Client: An aspartate sits beside a run of hydrophobic residues on my target, an SseB family protein from unclassified Nocardioides. What does a nanobody need there?

Target sequence: MSDQAPTPTDRPTTVLEAAMLALSEETIEAETLLWVMTASDLLLPEVGEGEDSAALVIEEDDGVDYLALFTHLDQVPDLGEHDPEFSEVTGLDALIALPDDTGVTVNPGADGSFSVDPRNIGEFRRHLIDSGLIRES

Starting nanobody: EVQLVESGGGLVQAGGSLRLSCVASGITSGYFALAWYRQPPGNERDWVATIANKIIFLADSVKGRFTVSRDNAKNTLYLQMNSLEPEDTATYYCWDKLEEIWGQGTLVTVSS

Co-folded model of the target and the binder:
């Protein structure tokens, strides 16, 4: 009865959470997870007031900024001084929107969290465009 | 082809406001991913803001003073610049993130 981890995803409730577990168990590759992410809904933390609101990014130990995204509100850790509001976005919109020098991290701090640095995001964005999902005229 | 045309630049006194527009033509996808950059005289281009669909990123240097919005019916990206400072003097460029195309730029001069 006392084996609960702080933020486990041992019982995934979305396709994305299941893919994240599969990645942690090495049964899928990171690119597969990114494709699943494009079709998934995620919570985007926003900081600021009124029309000054913008997406929250977190600087990691490597000196790189990462956009934090969450699969559920119960995955959100204590964010310290931040008091963000959350909106629902697709992973596709998030991956397209990221500045070139910003990575993404899903459920940071939780078991099975997933992070992608800016270079790998840029490479994946190129694959996404080439797939025809974002059609050109 | 995608083409971007910026407008709204000009001379303004410190503390004033300007609204820049970037009119995009040739965008037919459902995804609208544009950014504002600025190039101060004699310096490199600096990122200012990005909007993609409904997600907005702002550079720390402009938070609280600048806002970004779009009008989908007009395929137009706006940059509302308030509380302008002489350090905001720059040529402002619109950038299409998906097509990797720049606009021609619009000059903003902020005098003290």
């Amino acid at each position: 009865m006392s084996d609960q981890a702080p933020t486990p995803t041992d019982r995934p409730t979305t396709v994305l959470e299941a893919a994240m577990l599969a990645l942690s168990e090495e049964t899928i590759e990171a690119e597969t997870l990114l494709w699943v992410m494009t079709a998934s809904d995620l919570l985007l933390p926003e900081v600021g007031e009124g029309e000054d609101s913008a997406a929250l990014v977190i600087e990691e130990d490597d000196g790189v900024d990462y956009l934090a995204l969450f699969t559920h509100l119960d995955q959100v850790p204590d964010l310290g001084e931040h008091d963000p509001e959350f909106s629902e976005v697709t992973g596709l919109d998030a991956l397209i929107a990221l500045p070139d020098d910003t990575g993404v991290t899903v459920n940071p701090g939780a078991d099975g969290s997933f992070s992608v640095d800016p270079r790998n995001i840029g490479e994946f964005r190129r694959h996404l465009i080439d797939s025809g999902l974002i059609r050109e005229s | 082809e995608v083409q971007l045309v910026e407008s709204g630049g000009g001379l303004v006194q410190a503390g004033g406001s300007l609204r820049l527009s970037c009119v995009a033509s040739g965008i037919t996808s459902g995804y609208f991913a544009l950014a504002w950059y600025r190039q101060p005289p004699g310096n490199e281009r600096d990122w200012v803001a990005t909007i993609a669909n409904k997600i907005i990123f702002l550079a720390d240097s402009v938070k609280g003073r600048f806002t970004v919005s779009r009008d989908n019916a007009k395929n137009t990206l706006y940059l509302q610049m308030n509380s302008l400072e002489p350090e905001d003097t720059a040529t402002y460029y619109c950038w299409d993130k998906l097509e990797e195309i720049w606009g021609q730029g619009t000059l903003v001069t902020v005098s003290s």

Consultant: That is target Asp93, which initially hydrogen-bonds to binder Asn53. Nearby, binder Phe57 rests against target Ala55, Val57, Leu67, Ala97, Leu98 and Pro99. Numbering is sequential along each chain, with no antibody scheme. All the structures and binding effects here come from computation rather than measurement.

Client: Could p.Gly26Ser give the binder a tighter hold?

Consultant: No, a looser hold is predicted. Binder Gly26, in CDR1, has no stable contact with the target, and the variant cannot be placed reliably, so contacts don't explain the loss. The starting design remains the current lead.

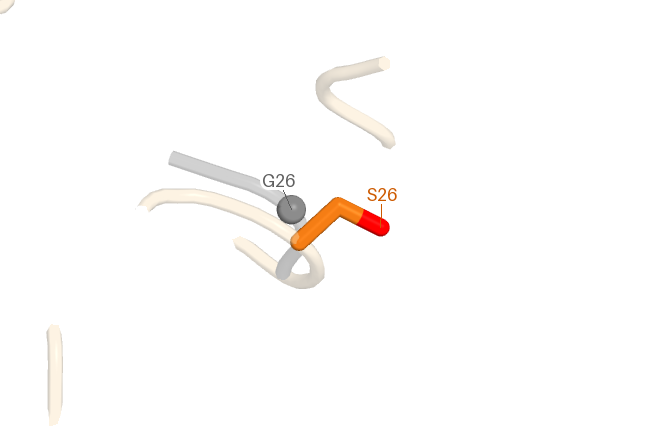
The p.Gly26Ser swap on the earlier pose, old residue gray and new orange, with no target residue (otherwise blue) near enough to draw. The close-ups each come from a single predicted structure, whose polar contacts are dashed; some don't hold up in repeat predictions, and the text doesn't count them.

Client: Should I expect p.Lys54Gly to boost binding?

Consultant: Yes, a large boost is predicted. In CDR2, binder Lys54 only grazes target Glu88, and glycine just brushes target Glu46. Contacts reveal little, but shedding a long side chain may relieve crowding or let the loop turn more easily. The swap joins the current lead.

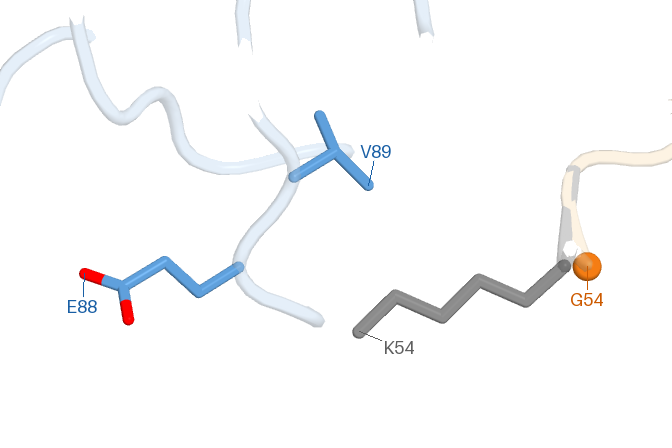
The p.Lys54Gly swap beside target Glu88 and Val89.

Client: Does the p.Glu99Arg variant still hold on as well?

Consultant: No, it is modelled to hold on far less well, and is dropped. Binder Glu99, in CDR3, has no lasting target contact at this stage, and the arginine variant's placement is uncertain. The charge reversal may be unfavorable, though no contact shows why.

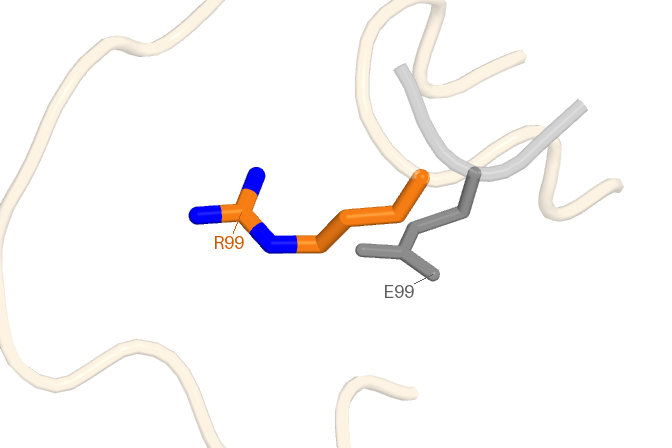
The p.Glu99Arg swap, with no target residue close enough to draw.

Client: What does p.Ala52Asp + p.Asn53Asp mean for target engagement?

Consultant: Much weaker predicted engagement, so neither is kept. In the current lead, binder Ala52 lies against target Ala97, and binder Asn53 hydrogen-bonds to target Asp93. The variant has no dependable pose. New negative charges in CDR2 plausibly repel that aspartate, but either swap could be responsible.

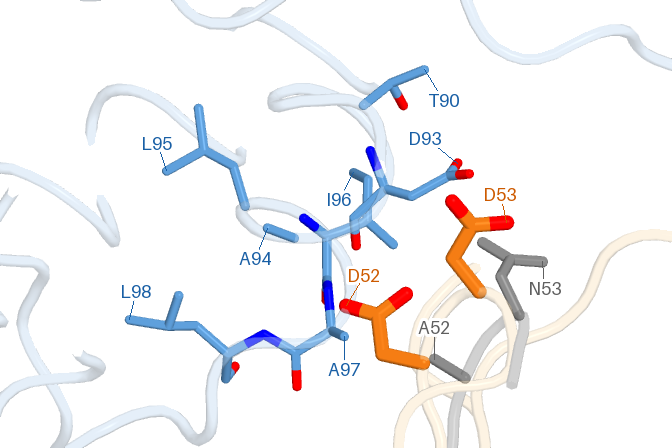
The p.Ala52Asp + p.Asn53Asp swaps on the earlier pose, near target Asp93, Ala94 and Ala97.

Client: Could p.Ser29Gly + p.Tyr31Phe tighten the hold?

Consultant: No, the computed hold is far looser, and the current lead stands. In CDR1, binder Ser29 skims target Arg135 and Glu136, while binder Tyr31 touches target Ile134 and hydrogen-bonds to target Asp93. Phenylalanine lacks the hydroxyl and glycine may slacken the loop, but the variant's position is unresolved and the effects are inseparable.

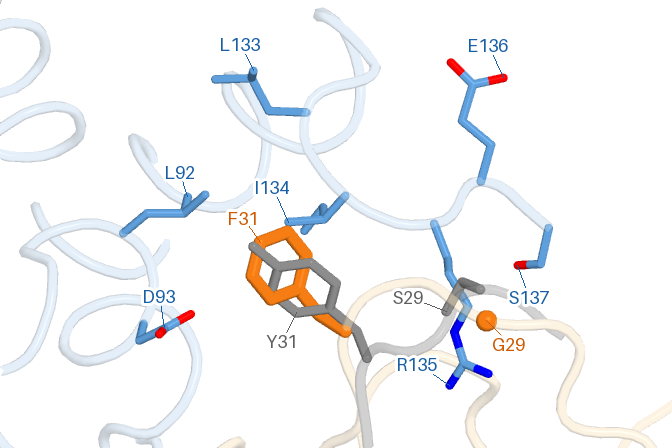
The p.Ser29Gly + p.Tyr31Phe swaps near target Asp93, Ile134, Arg135 and Glu136.

Client: Should I expect a boost from p.Asn53Tyr + p.Lys97Tyr?

Consultant: No, expect a steep decline, so both are discarded. Binder Asn53 hydrogen-bonds to target Asp93, and binder Lys97, in CDR3, to the backbone of target Leu98. No convincing pose emerges with the tyrosines. A bulky ring may fit poorly at either position.

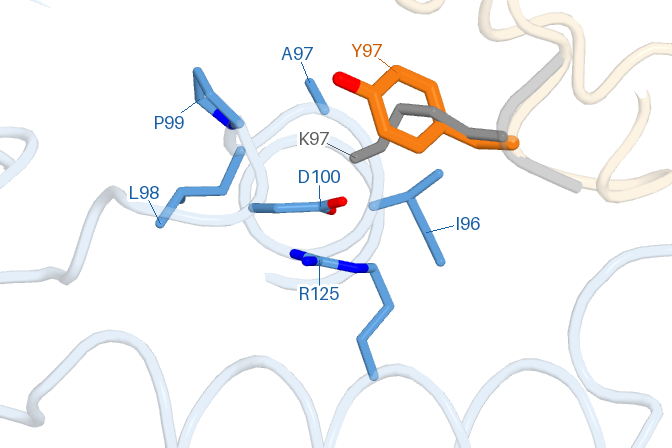
The p.Lys97Tyr swap on the earlier pose, near target Ala97, Leu98 and Arg125.

Client: Does p.Ala52Gly + p.Asn53Arg hold on as well as the current lead?

Consultant: Yes, and far better in the prediction, so both carry forward. Binder Arg53 forms a salt bridge with target Asp93 in place of the hydrogen bond, while binder Gly52 eases away from target Ala97. Binder Ser29 gains a hydrogen bond to target Ile134's backbone, and binder Tyr31 and Ala33 meet target Leu92 and Ile96, respectively. Binder Tyr31 loses its hydrogen bond to target Asp93, and binder Ile55 loses some packing. Charge pairing is a plausible driver, though glycine may share the credit.

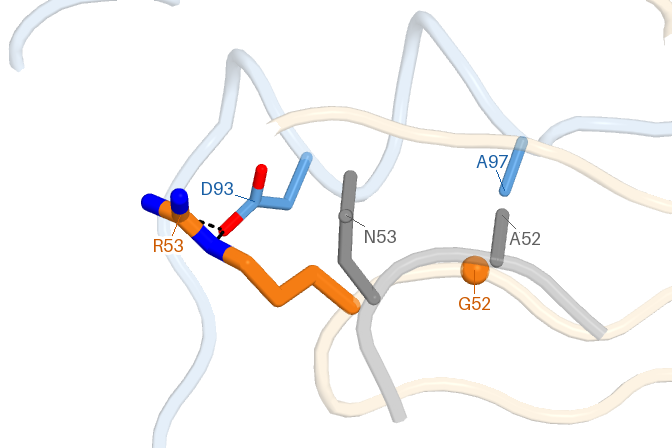
The p.Ala52Gly + p.Asn53Arg swaps beside target Asp93 and Ala97.

Client: Predict the consequence of p.Phe57Met + p.Glu99Asp for engagement.

Consultant: Much weaker engagement is expected, and the pair is dropped. Binder Phe57, in CDR2, covers the hydrophobic patch, and binder Glu99 now forms a salt bridge with target Arg135. Methionine may cover less and aspartate may fall short, but the variant lacks a trustworthy pose and neither swap is isolated.

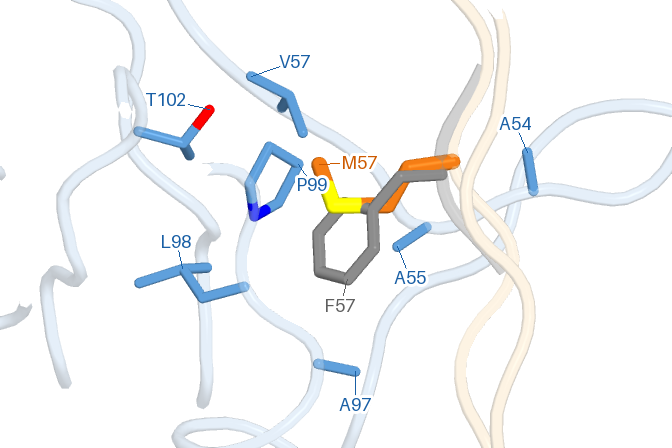
The p.Phe57Met swap on the earlier pose, near target Ala55, Val57, Leu98 and Pro99.

Client: Could p.Phe57Trp alone give a tighter hold?

Consultant: No, a far looser one is predicted, so phenylalanine stays. Its ring nestles among target Val57, Leu67, Leu98 and their neighbors, whereas the tryptophan variant finds no clear placement. The patch seems to select for size and shape as well as hydrophobicity.

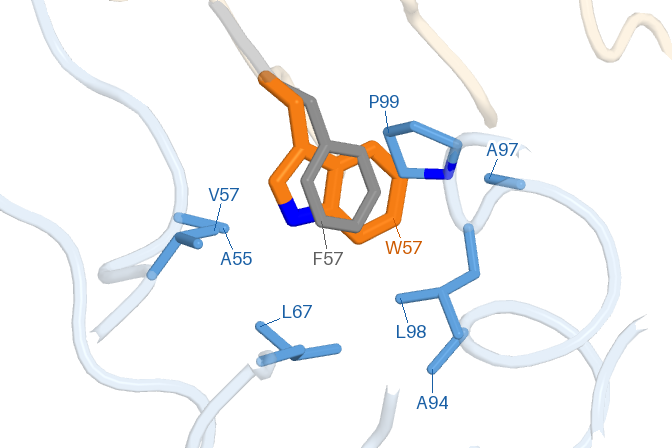
The p.Phe57Trp swap on the earlier pose, near target Val57, Leu67, Leu98 and Pro99.

Client: Is p.Gly54Leu likely to boost binding?

Consultant: No, expect a sharp decline. Binder Gly54 lightly touches target Leu44, Glu46 and Val89; leucine grazes target Glu46, Val89 and Asp93. Binder Ile55 trades target Ala55 for Val89, and binder Ala33 and Thr50 lose target Ala97. Since lysine also fares worse here, the loop probably needs glycine's smallness or flexibility. Glycine stays.

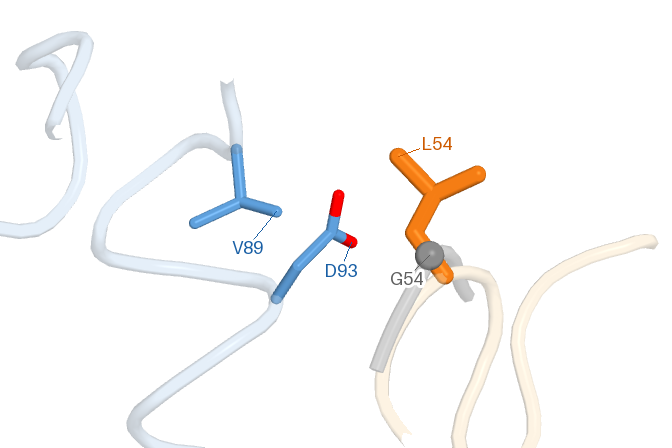
The p.Gly54Leu swap beside target Val89 and Asp93.

Client: Does the p.Lys97Gln variant hold on as well as before?

Consultant: Yes, and even better, as modelled. Binder Lys97 now has a salt bridge with target Asp100 but presses against positively charged target Arg125. Glutamine instead hydrogen-bonds to the backbone of target Ile96 and Leu98. Those bonds and reduced repulsion apparently outweigh losing the bridge and some packing by binder Ala33 and Thr50. This becomes the current lead.

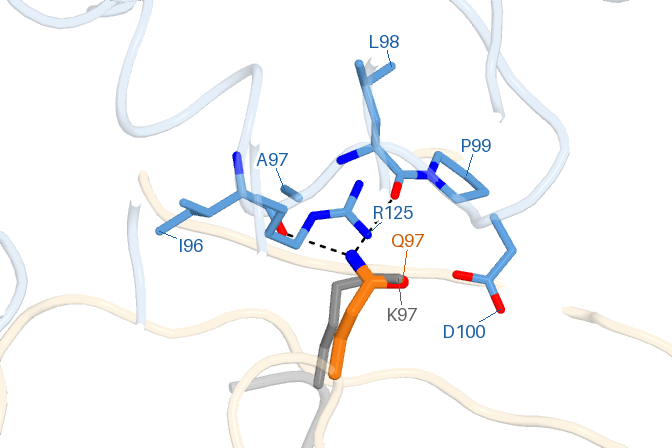
The p.Lys97Gln swap near target Ile96, Leu98, Asp100 and Arg125.

Client: How would p.Ala33Val affect engagement?

Consultant: Predicted engagement is about the same. Binder Ala33, in CDR1, contacts target Ala97; valine also reaches target Ile96, and binder Leu98 picks up target Arg125. The extra contact brings no clear benefit, so the current lead keeps alanine.

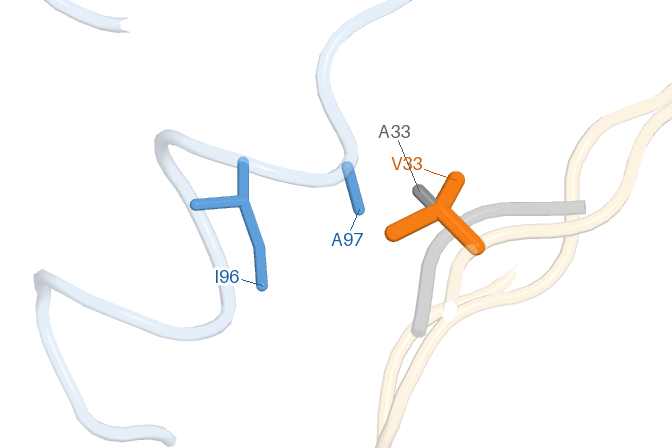
The p.Ala33Val swap beside target Ile96 and Ala97.

Client: Could p.Phe57Pro tighten the binder's hold?

Consultant: No, the modelled hold is far looser, so the swap is rejected. The variant has no reliable pose. Proline removes the aromatic ring from the hydrophobic patch and may also distort the adjacent backbone hydrogen bond between binder Ile56 and target Ala55.

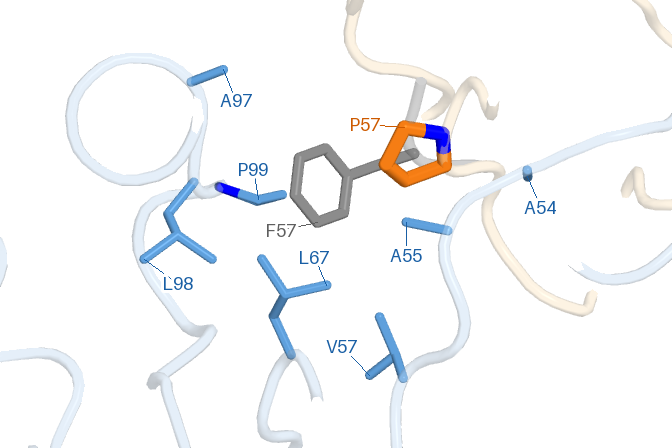
The p.Phe57Pro swap on the earlier pose, near target Ala55, Val57, Leu67 and Pro99.

Client: Should I expect p.Leu98Pro to boost binding?

Consultant: No, expect little change, and leucine stays. Binder Leu98, in CDR3, leans on target Ile96, Ile129 and Ile134; proline keeps only the last. Binder Ala33 gains target Ile96, while binder Tyr31 loses target Leu92. This round suggests some of leucine's packing is dispensable.

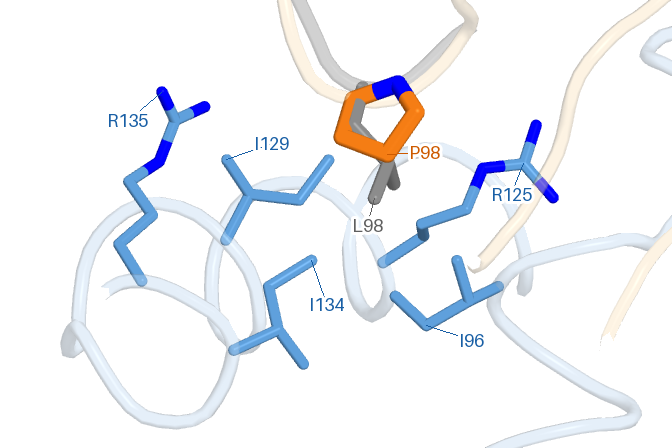
The p.Leu98Pro swap near target Ile96, Ile129 and Ile134.

Client: Does p.Thr28Ile still hold onto the target as well?

Consultant: No, it is predicted to hold on far less well, and is dropped. Binder Thr28, in CDR1, hardly reaches target Glu136, whereas isoleucine settles against it. However, binder Ser29 loses its hydrogen bond to target Ile134, binder Tyr31 leaves target Ile96, and binder Asp60 nears like-charged target Asp65. These shifts may outweigh the added packing, including binder Ala33 against target Ile96.

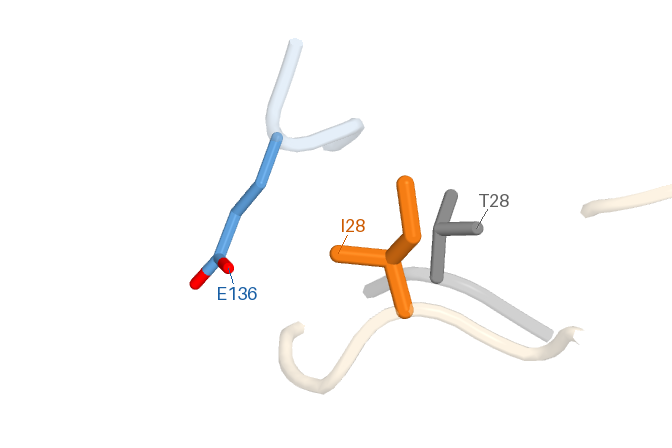
The p.Thr28Ile swap beside target Glu136.

Client: Which design comes out best overall?

Consultant: The one carrying p.Ala52Gly + p.Asn53Arg + p.Lys54Gly + p.Lys97Gln. Its predicted binding is far better than the starting design's, and its interface is modelled with confidence.

Final sequence: EVQLVESGGGLVQAGGSLRLSCVASGITSGYFALAWYRQPPGNERDWVATIGRGIIFLADSVKGRFTVSRDNAKNTLYLQMNSLEPEDTATYYCWDQLEEIWGQGTLVTVSS

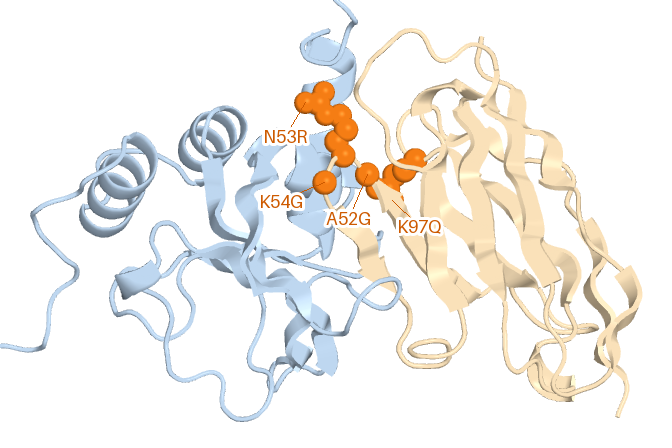
The final complex, target pale blue and binder pale orange, with side chains that differ from the start as orange spheres.

Client: So what does this target want from a binder?

Consultant: The predictions favor a CDR2 with Phe57 on the hydrophobic patch, Ile55 packed alongside and Ile56 pairing backbones with target Ala55. They favor glycine at binder position 54, and binder Arg53 facing target Asp93, a benefit seen only together with binder Gly52. At binder position 97, they prefer neutral glutamine, bonding to the target's backbone, over lysine near target Arg125. Binder Ser29 and Tyr31 engage target Ile134, while binder positions 33 and 98 tolerate valine and proline, respectively.

On the binder, they disfavor tryptophan or proline at 57, bulk at 54, arginine at 99, isoleucine at 28 and serine at 26. Paired aspartates at 52 and 53, or tyrosines at 53 and 97, also fare poorly. Overall, they favor matching shape and local charge over simply adding contact.